# Minibinder design against an SRPBCC family protein

The target is an SRPBCC family protein from Cyanobacteria bacterium REEB67.

Target sequence: MKVHTAVGQYKASPEALFNLLSKEENLPKWATKFCASIEKRQDDYILTTTEGQELFFKIKSNAETGTIDMSAGPSKEMMWGGPHRVASDNLGGSLFVFTHIQAPGQADEEFEAGCKGLAEEFEVIRSLVE

Starting binder sequence: GPPSFLNRMKASRPWTLYIMREAQKIMAEVYRERHGGKVDPKKIKFSDLSPEEQEEFVRRADKYFEEAAQ

Predicted starting complex, target first:
Amino acid sequence: MKVHTAVGQYKASPEALFNLLSKEENLPKWATKFCASIEKRQDDYILTTTEGQELFFKIKSNAETGTIDMSAGPSKEMMWGGPHRVASDNLGGSLFVFTHIQAPGQADEEFEAGCKGLAEEFEVIRSLVE
Amino acid sequence: GPPSFLNRMKASRPWTLYIMREAQKIMAEVYRERHGGKVDPKKIKFSDLSPEEQEEFVRRADKYFEEAAQ
């Protein structure tokens, strides 16, 4: 079972990067290998994936720490997520830290393709904030 | 209480797509058992299930993914 941590470094300030990445409504702008669309239904965000599945999606974030907890799943009672972080690079720019964890039973090839897809999305993020 | 911390730690975006494919197979099983008809696992949604069927799906999915994590 593999773990992969992706780090993007951006010229944008930590605040600008955090403001993009911490809002559910922005996901279709950058998460182009995962999210086709997102809409708010009452108090819930419903995300349609690039494969046409509907899932619940939620971001819990803290601007003071730069933490962004993204979770998704088939119901409000069954959601999975990962802890992500925006931080200063101490050079006037910012970092986005995103950790992938391979699911039990998920093929290595599928996991690795997901990691490549995320790297492409990190370049989409760059185009939005730089 | 707050959402389960373990659930948030188990998923990433690629893993979420994988998990969603597996969950849809379970939804389709629950639906077929109660309705006798075929349903496309790639198109079934949680909202297609009755409240009773939703509860059964959650029970099966929790067990499946808990066992897969061992």

All structures and shifts in binding described here are computational predictions, unconfirmed by measurement.

## Round 1: Ile19→Thr + Lys45→Leu + Ala69→Gly

The binder carrying these changes is predicted to underperform the parent sequence, here the starting design, which is kept. In helix 2, Ile19 rests against target Trp80, while loop residue Lys45 forms a salt bridge with target Glu54. Ala69, ending helix 3, only grazes target Pro104. The variant cannot be placed reliably, but threonine offers less nonpolar surface, leucine has no charge, and glycine may fray the helix.

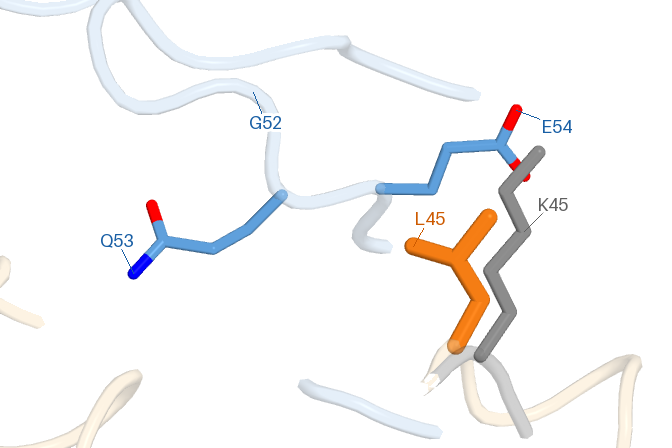
Lys45→Leu laid onto the parent's pose, with the old side chain gray, the new one orange, and target Gly52, Gln53 and Glu54 blue. These views use one predicted model apiece and draw its polar contacts as dashes; the discussion ignores those that don't recur across predictions.

## Round 2: Lys45→His + Ala61→Leu + Ala69→Lys

This variant's predicted affinity sinks below that of the parent sequence. Its pose is uncertain, so any explanation is an inference. Mostly neutral histidine would be a weak partner for target Glu54, and leucine may crowd target Met78, which the small Ala61 meets from helix 3.

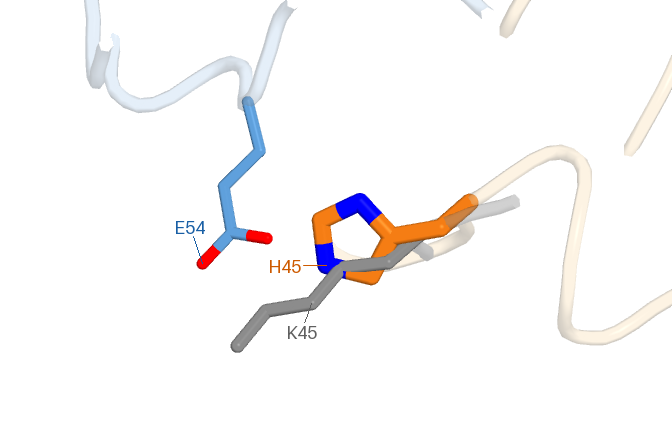
Lys45→His beside target Glu54.

## Round 3: Tyr18→Thr + Phe57→Val + Ala61→Ser

Together, these changes impair modelled binding. Tyr18 in helix 2 lies across target Ala103, Gly105, Gln106 and Glu110, and Phe57 in helix 3 covers target Pro74 and Met78. No dependable pose emerges, but short, branched side chains probably cannot span either surface, and serine puts a polar group beside target Met78.

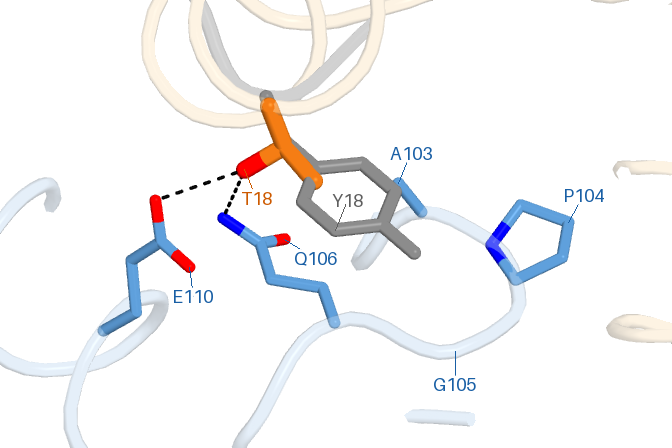
Tyr18→Thr with target Ala103 through Gln106 and Glu110.

## Round 4: Ala11→Ser + Met20→Asp + Ala68→Tyr

These changes give a far poorer predicted binder than the parent sequence, with no trustworthy placement. Met20 in helix 2 nestles among target Gln53, Leu55 and Pro74, where burying aspartate's charge would plausibly be costly. The other changes may contribute: loop residue Ala11 hydrogen bonds backbone to backbone with target Gly81 and Gly82, and Ala68 in helix 3 brushes target Pro104.

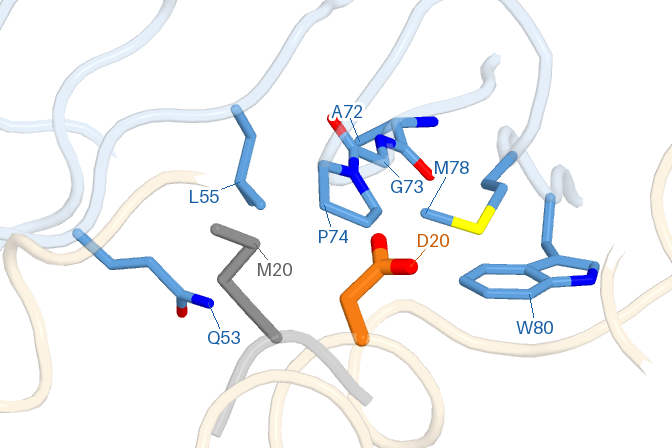
Met20→Asp among target Gln53, Leu55, Pro74 and Trp80.

## Round 5: Met20→Arg + Phe57→Trp

With this pair in place, the binder is predicted to fall far behind the parent sequence. Both original residues contact target Pro74. The new contacts are unknown, but a positive charge may suit this largely nonpolar patch no better than a negative one, and tryptophan may be too bulky.

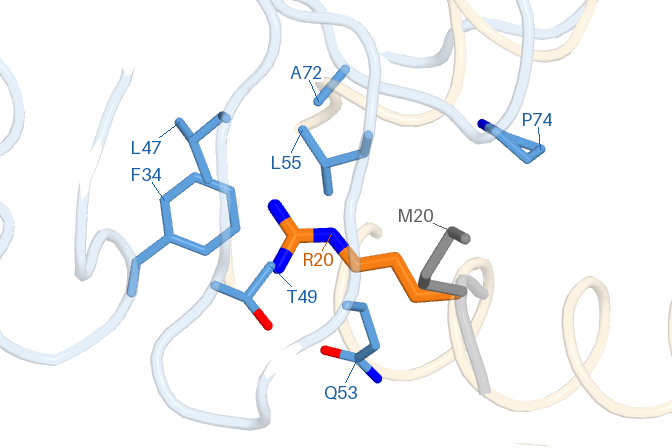
Met20→Arg laid onto the parent's pose, near target Phe34, Gln53, Leu55 and Pro74.

## Round 6: Arg21→Asp + Phe65→His

The binder carrying both changes greatly underperforms the parent sequence in computed binding. Arg21 in helix 2 forms salt bridges with target Glu51 and Glu110, and Phe65 in helix 3 leans on target Trp80. Although the variant's pose is unresolved, aspartate would be expected to repel both glutamates, and histidine is a more polar partner for the tryptophan.

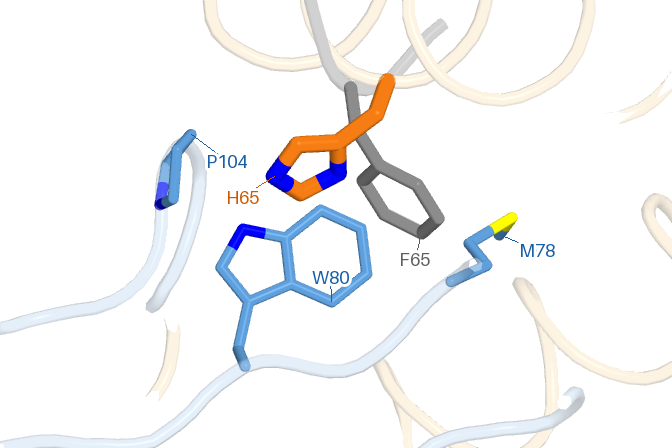
Phe65→His near target Met78, Trp80 and Pro104.

## Round 7: Ser12→Gly + Ile19→Glu + Phe46→His

This variant's predicted affinity drops far below that of the parent sequence, and it has no reliable pose. The binder's loop residues Ser12 and Phe46 touch target His100 and Ser75, respectively. Glycine may loosen its loop, histidine makes position 46 less hydrophobic, and glutamate puts a charge where Ile19 meets target Trp80.

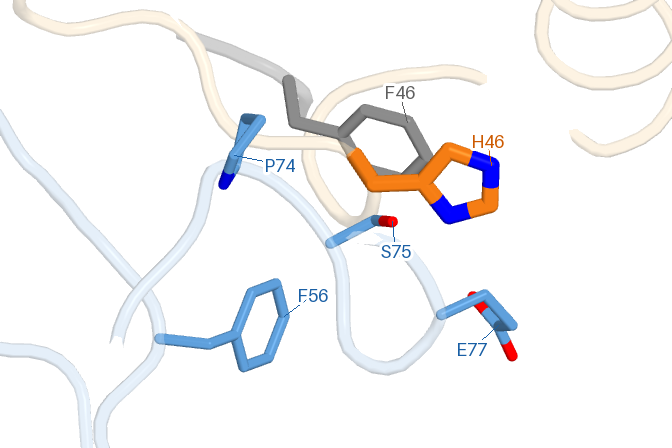
Phe46→His near target Phe56, Pro74, Ser75 and Glu77.

## Round 8: Arg8→Ser + Leu17→Ile + Asp62→Asn

These changes leave modelled binding about level and are not carried forward. In helix 2, Ile17 keeps leucine's contacts with target Phe34 and Thr49, adding target Glu51 and a backbone hydrogen bond to target Gln53. Binder Ala11, however, loses its bond to target Gly82. Position 8 in helix 1 has no lasting contact, and position 62 in helix 3 only skims target Met78, which may explain their tolerance.

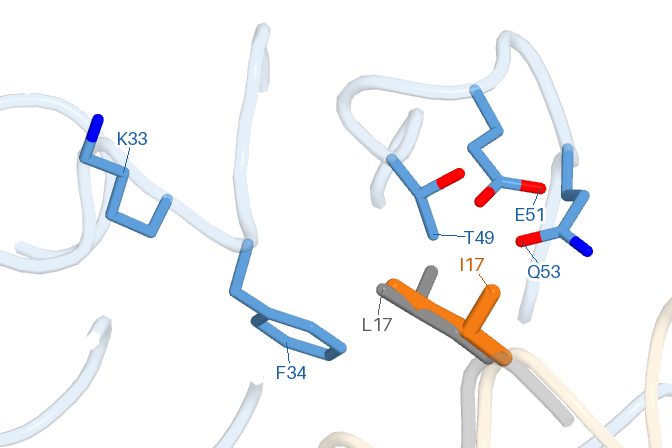
Leu17→Ile among target Phe34, Thr49, Glu51 and Gln53.

## Round 9: Met20→His + Lys45→Val

This pair makes a poorer predicted binder than the parent sequence. The pose is doubtful, but valine cannot form the salt bridge to target Glu54, and a rigid, polar histidine probably fits target Leu55 and Pro74 less well than flexible methionine does.

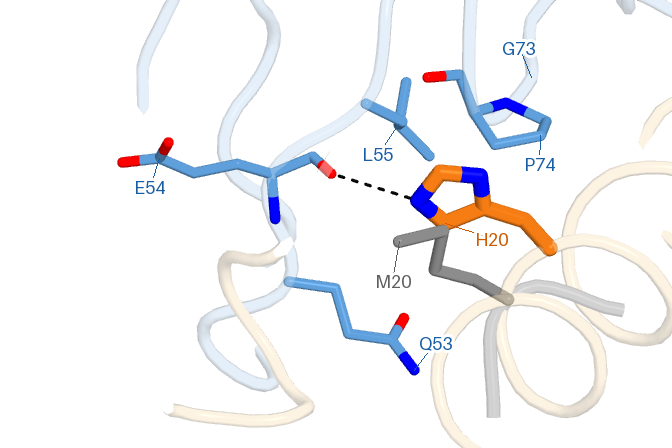
Met20→His beside target Gln53, Leu55 and Pro74.

## Round 10: Ser12→Asp + Gln24→Leu + Phe57→His

With these changes, the binder is expected to underperform the parent sequence and cannot be positioned with confidence. Aspartate may bury a charge beside target His100, while histidine brings polarity to target Pro74 and Met78. In helix 2, leucine removes the amide of Gln24, which lies against target Gln53.

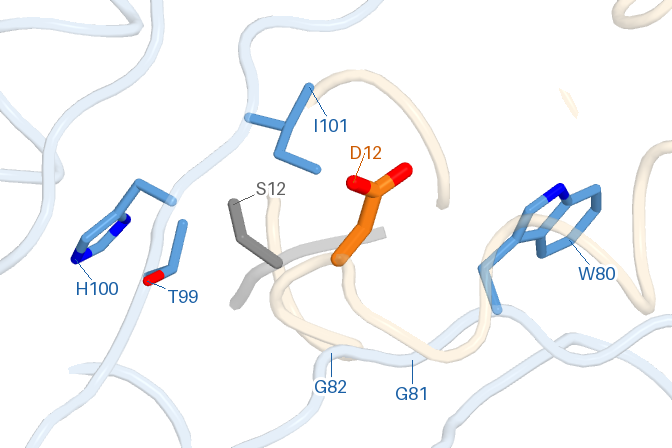
Ser12→Asp laid onto the parent's pose, near target Gly81, Gly82, His100 and Ile101.

## Round 11: Arg8→Ala + Trp15→Met

The binder carrying this pair roughly matches the parent sequence in predicted binding, so the starting design stays. Trp15 in helix 2 contacts target Ala103 and Pro104, whereas methionine keeps only the former. Position 8 still has no stable partner. The large ring therefore seems dispensable.

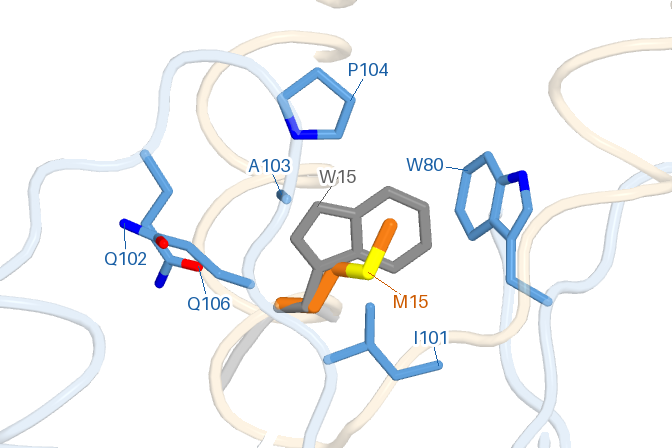
Trp15→Met near target Trp80, Ala103 and Pro104.

## Round 12: Thr16→Val + Phe46→Tyr

This variant's predicted affinity rises far above that of the parent sequence, and it becomes the new parent. Thr16 in helix 2 sits against target Phe34 and Ala72. Valine retains only the Ala72 contact, but trading a hydroxyl for a methyl plausibly suits these nonpolar surroundings. Tyr46 keeps target Ser75 and also reaches target Phe56.

Elsewhere, binder Arg13 gains target His100 and binder Pro14 gains target Ile101 and Phe111, while binder Tyr18 and Met20 shed some contacts. Neither change is tested alone, so the credit belongs to the pair.

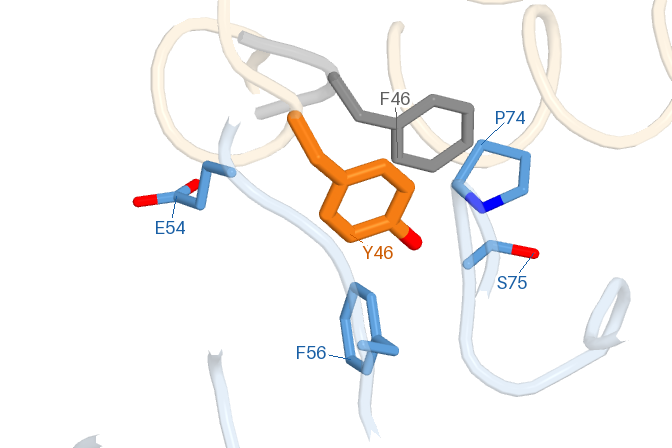
Phe46→Tyr with target Glu54, Phe56, Pro74 and Ser75.

## Round 13: Arg13→Phe + Arg21→Leu

These changes sharply impair modelled binding and are dropped. Arg13 in helix 2 lies along target Phe34, Phe98 and His100 and forms a salt bridge with target Glu121. In a shifted pose, phenylalanine reaches a hydrophobic cluster that includes target Leu27, Trp30 and Met70, but this packing apparently cannot replace the charge pair. Arg21 only grazes target Gln53 and Glu110 in this parent, and leucine only Gln53, though that lost charge may matter too.

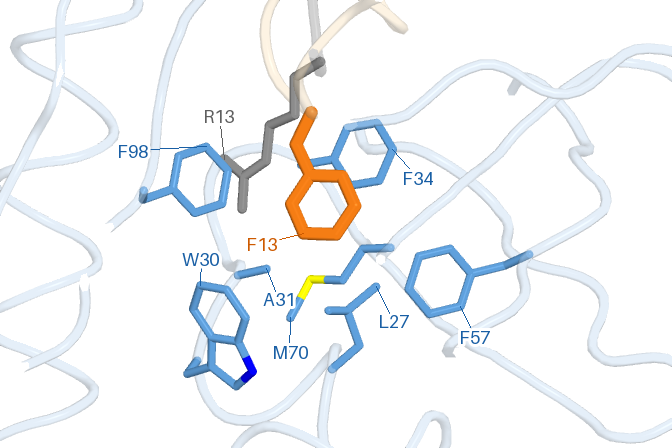
Arg13→Phe among target Leu27, Trp30, Phe34, Met70 and Phe98.

## Round 14: Asn7→Thr + Ser12→Met

This pair yields a poorer predicted binder than the parent sequence. Ser12 fits against target His100 and hydrogen bonds to the backbone of target Ile101. Methionine makes only glancing contacts, the pose moves, and binder Pro14 loses target Ile101 and Phe111. As with the glycine and aspartate variants, the result suggests a preference for serine's small, neutral hydroxyl. Position 7 in helix 1 also loses a faint contact with target Trp80.

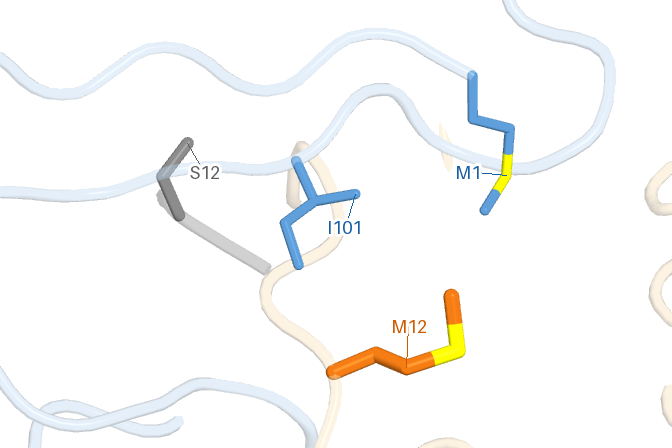
Ser12→Met near target Met1 and Ile101, with the old binder laid onto the new pose.

## Round 15: Met9→Leu + Arg13→Phe + Tyr18→Phe

With these changes in place, the binder is predicted to underperform the parent sequence. Phe13 again exchanges the salt bridge to target Glu121 for hydrophobic contacts, a likely contributor. Loop residue Met9 brushes target Trp80 and Gly81, whereas leucine settles on target Pro104. Phe18 keeps target Ala103 and trades target Pro104 for Gly105 and Gln106.

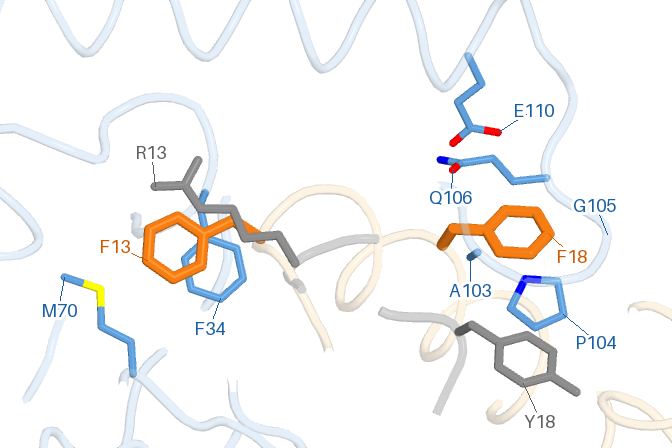
Arg13→Phe + Tyr18→Phe with target Phe34, Met70, Ala103 through Gln106 and Glu110.

## Round 16: Arg8→Lys + Met9→Leu + Trp15→Ser

The binder carrying these changes is predicted to outperform the parent sequence, and all three are kept. Leu9 engages target Trp80 and Pro104, while position 8 loses its marginal contact with target Trp80. Ser15 gives up tryptophan's packing on target Ile101, Ala103 and Pro104 and its bond to the target Gln102 backbone. It instead hydrogen bonds to target Gln106 and the target Ile101 backbone.

The pose shifts, bringing binder Phe5 onto target Pro104 and giving binder Ser12 a hydrogen bond to target His100, although binder Ala11 loses its bond to target Gly82. Removing the bulky ring may make room for this arrangement, but no single change is isolated.

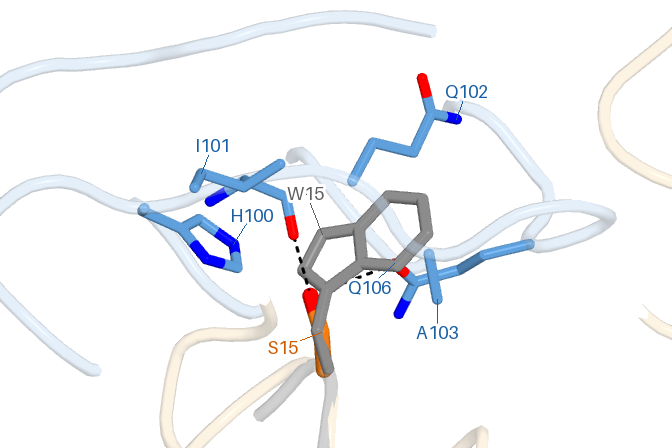
Trp15→Ser near target His100 through Ala103 and Gln106, with the old binder laid onto the new pose.

## Final design: Arg8→Lys + Met9→Leu + Trp15→Ser + Thr16→Val + Phe46→Tyr

The best design combines rounds 12 and 16. It has a confidently modelled interface and is predicted to bind far better than the starting design.

Final sequence: GPPSFLNKLKASRPSVLYIMREAQKIMAEVYRERHGGKVDPKKIKYSDLSPEEQEEFVRRADKYFEEAAQ

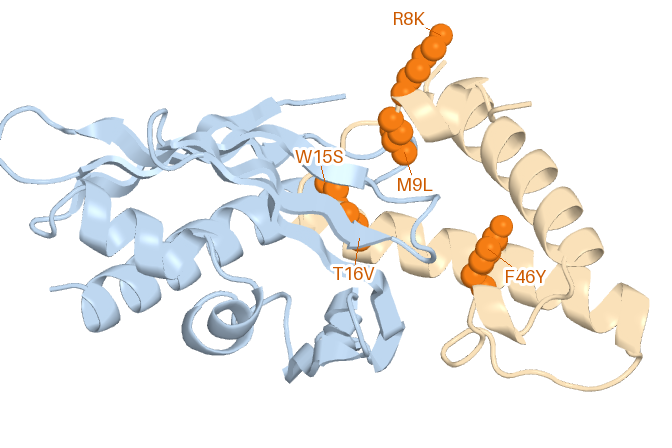
The final complex, with the target pale blue, the binder pale orange and the changed side chains as orange spheres.

## What this target wants from a binder

The predictions favor an interface carried by binder helix 2 and the loop before it. Because every round combines changes, the preferences at single positions remain inferences.

Nonpolar side chains are favored at binder positions 16 and 17 against target Phe34, at 9 and 19 against target Trp80, and at 20 against target Leu55 and Pro74. Aromatic rings appear to suit binder position 18 along the target's Ala103 to Gln106 loop, 57 on target Met78, and 46, preferably as tyrosine, beside target Ser75.

Around target His100 and Ile101, the models favor small hydrogen bonding residues, namely binder Ser12 and Ser15, with the binder's Ala11 backbone paired to target Gly81. They also favor keeping binder Arg13 for target Glu121, binder Arg21 for target Glu51 and Glu110, and binder Lys45 for target Glu54. Binder position 8 appears tolerant.

The predictions argue against removing those positive charges, placing polar or charged residues at binder positions 19 and 20, or replacing binder Ser12 or Phe57. Extra hydrophobic contact alone is a poor guide: both variants with binder Phe13 pack more widely there and are still predicted to bind less well.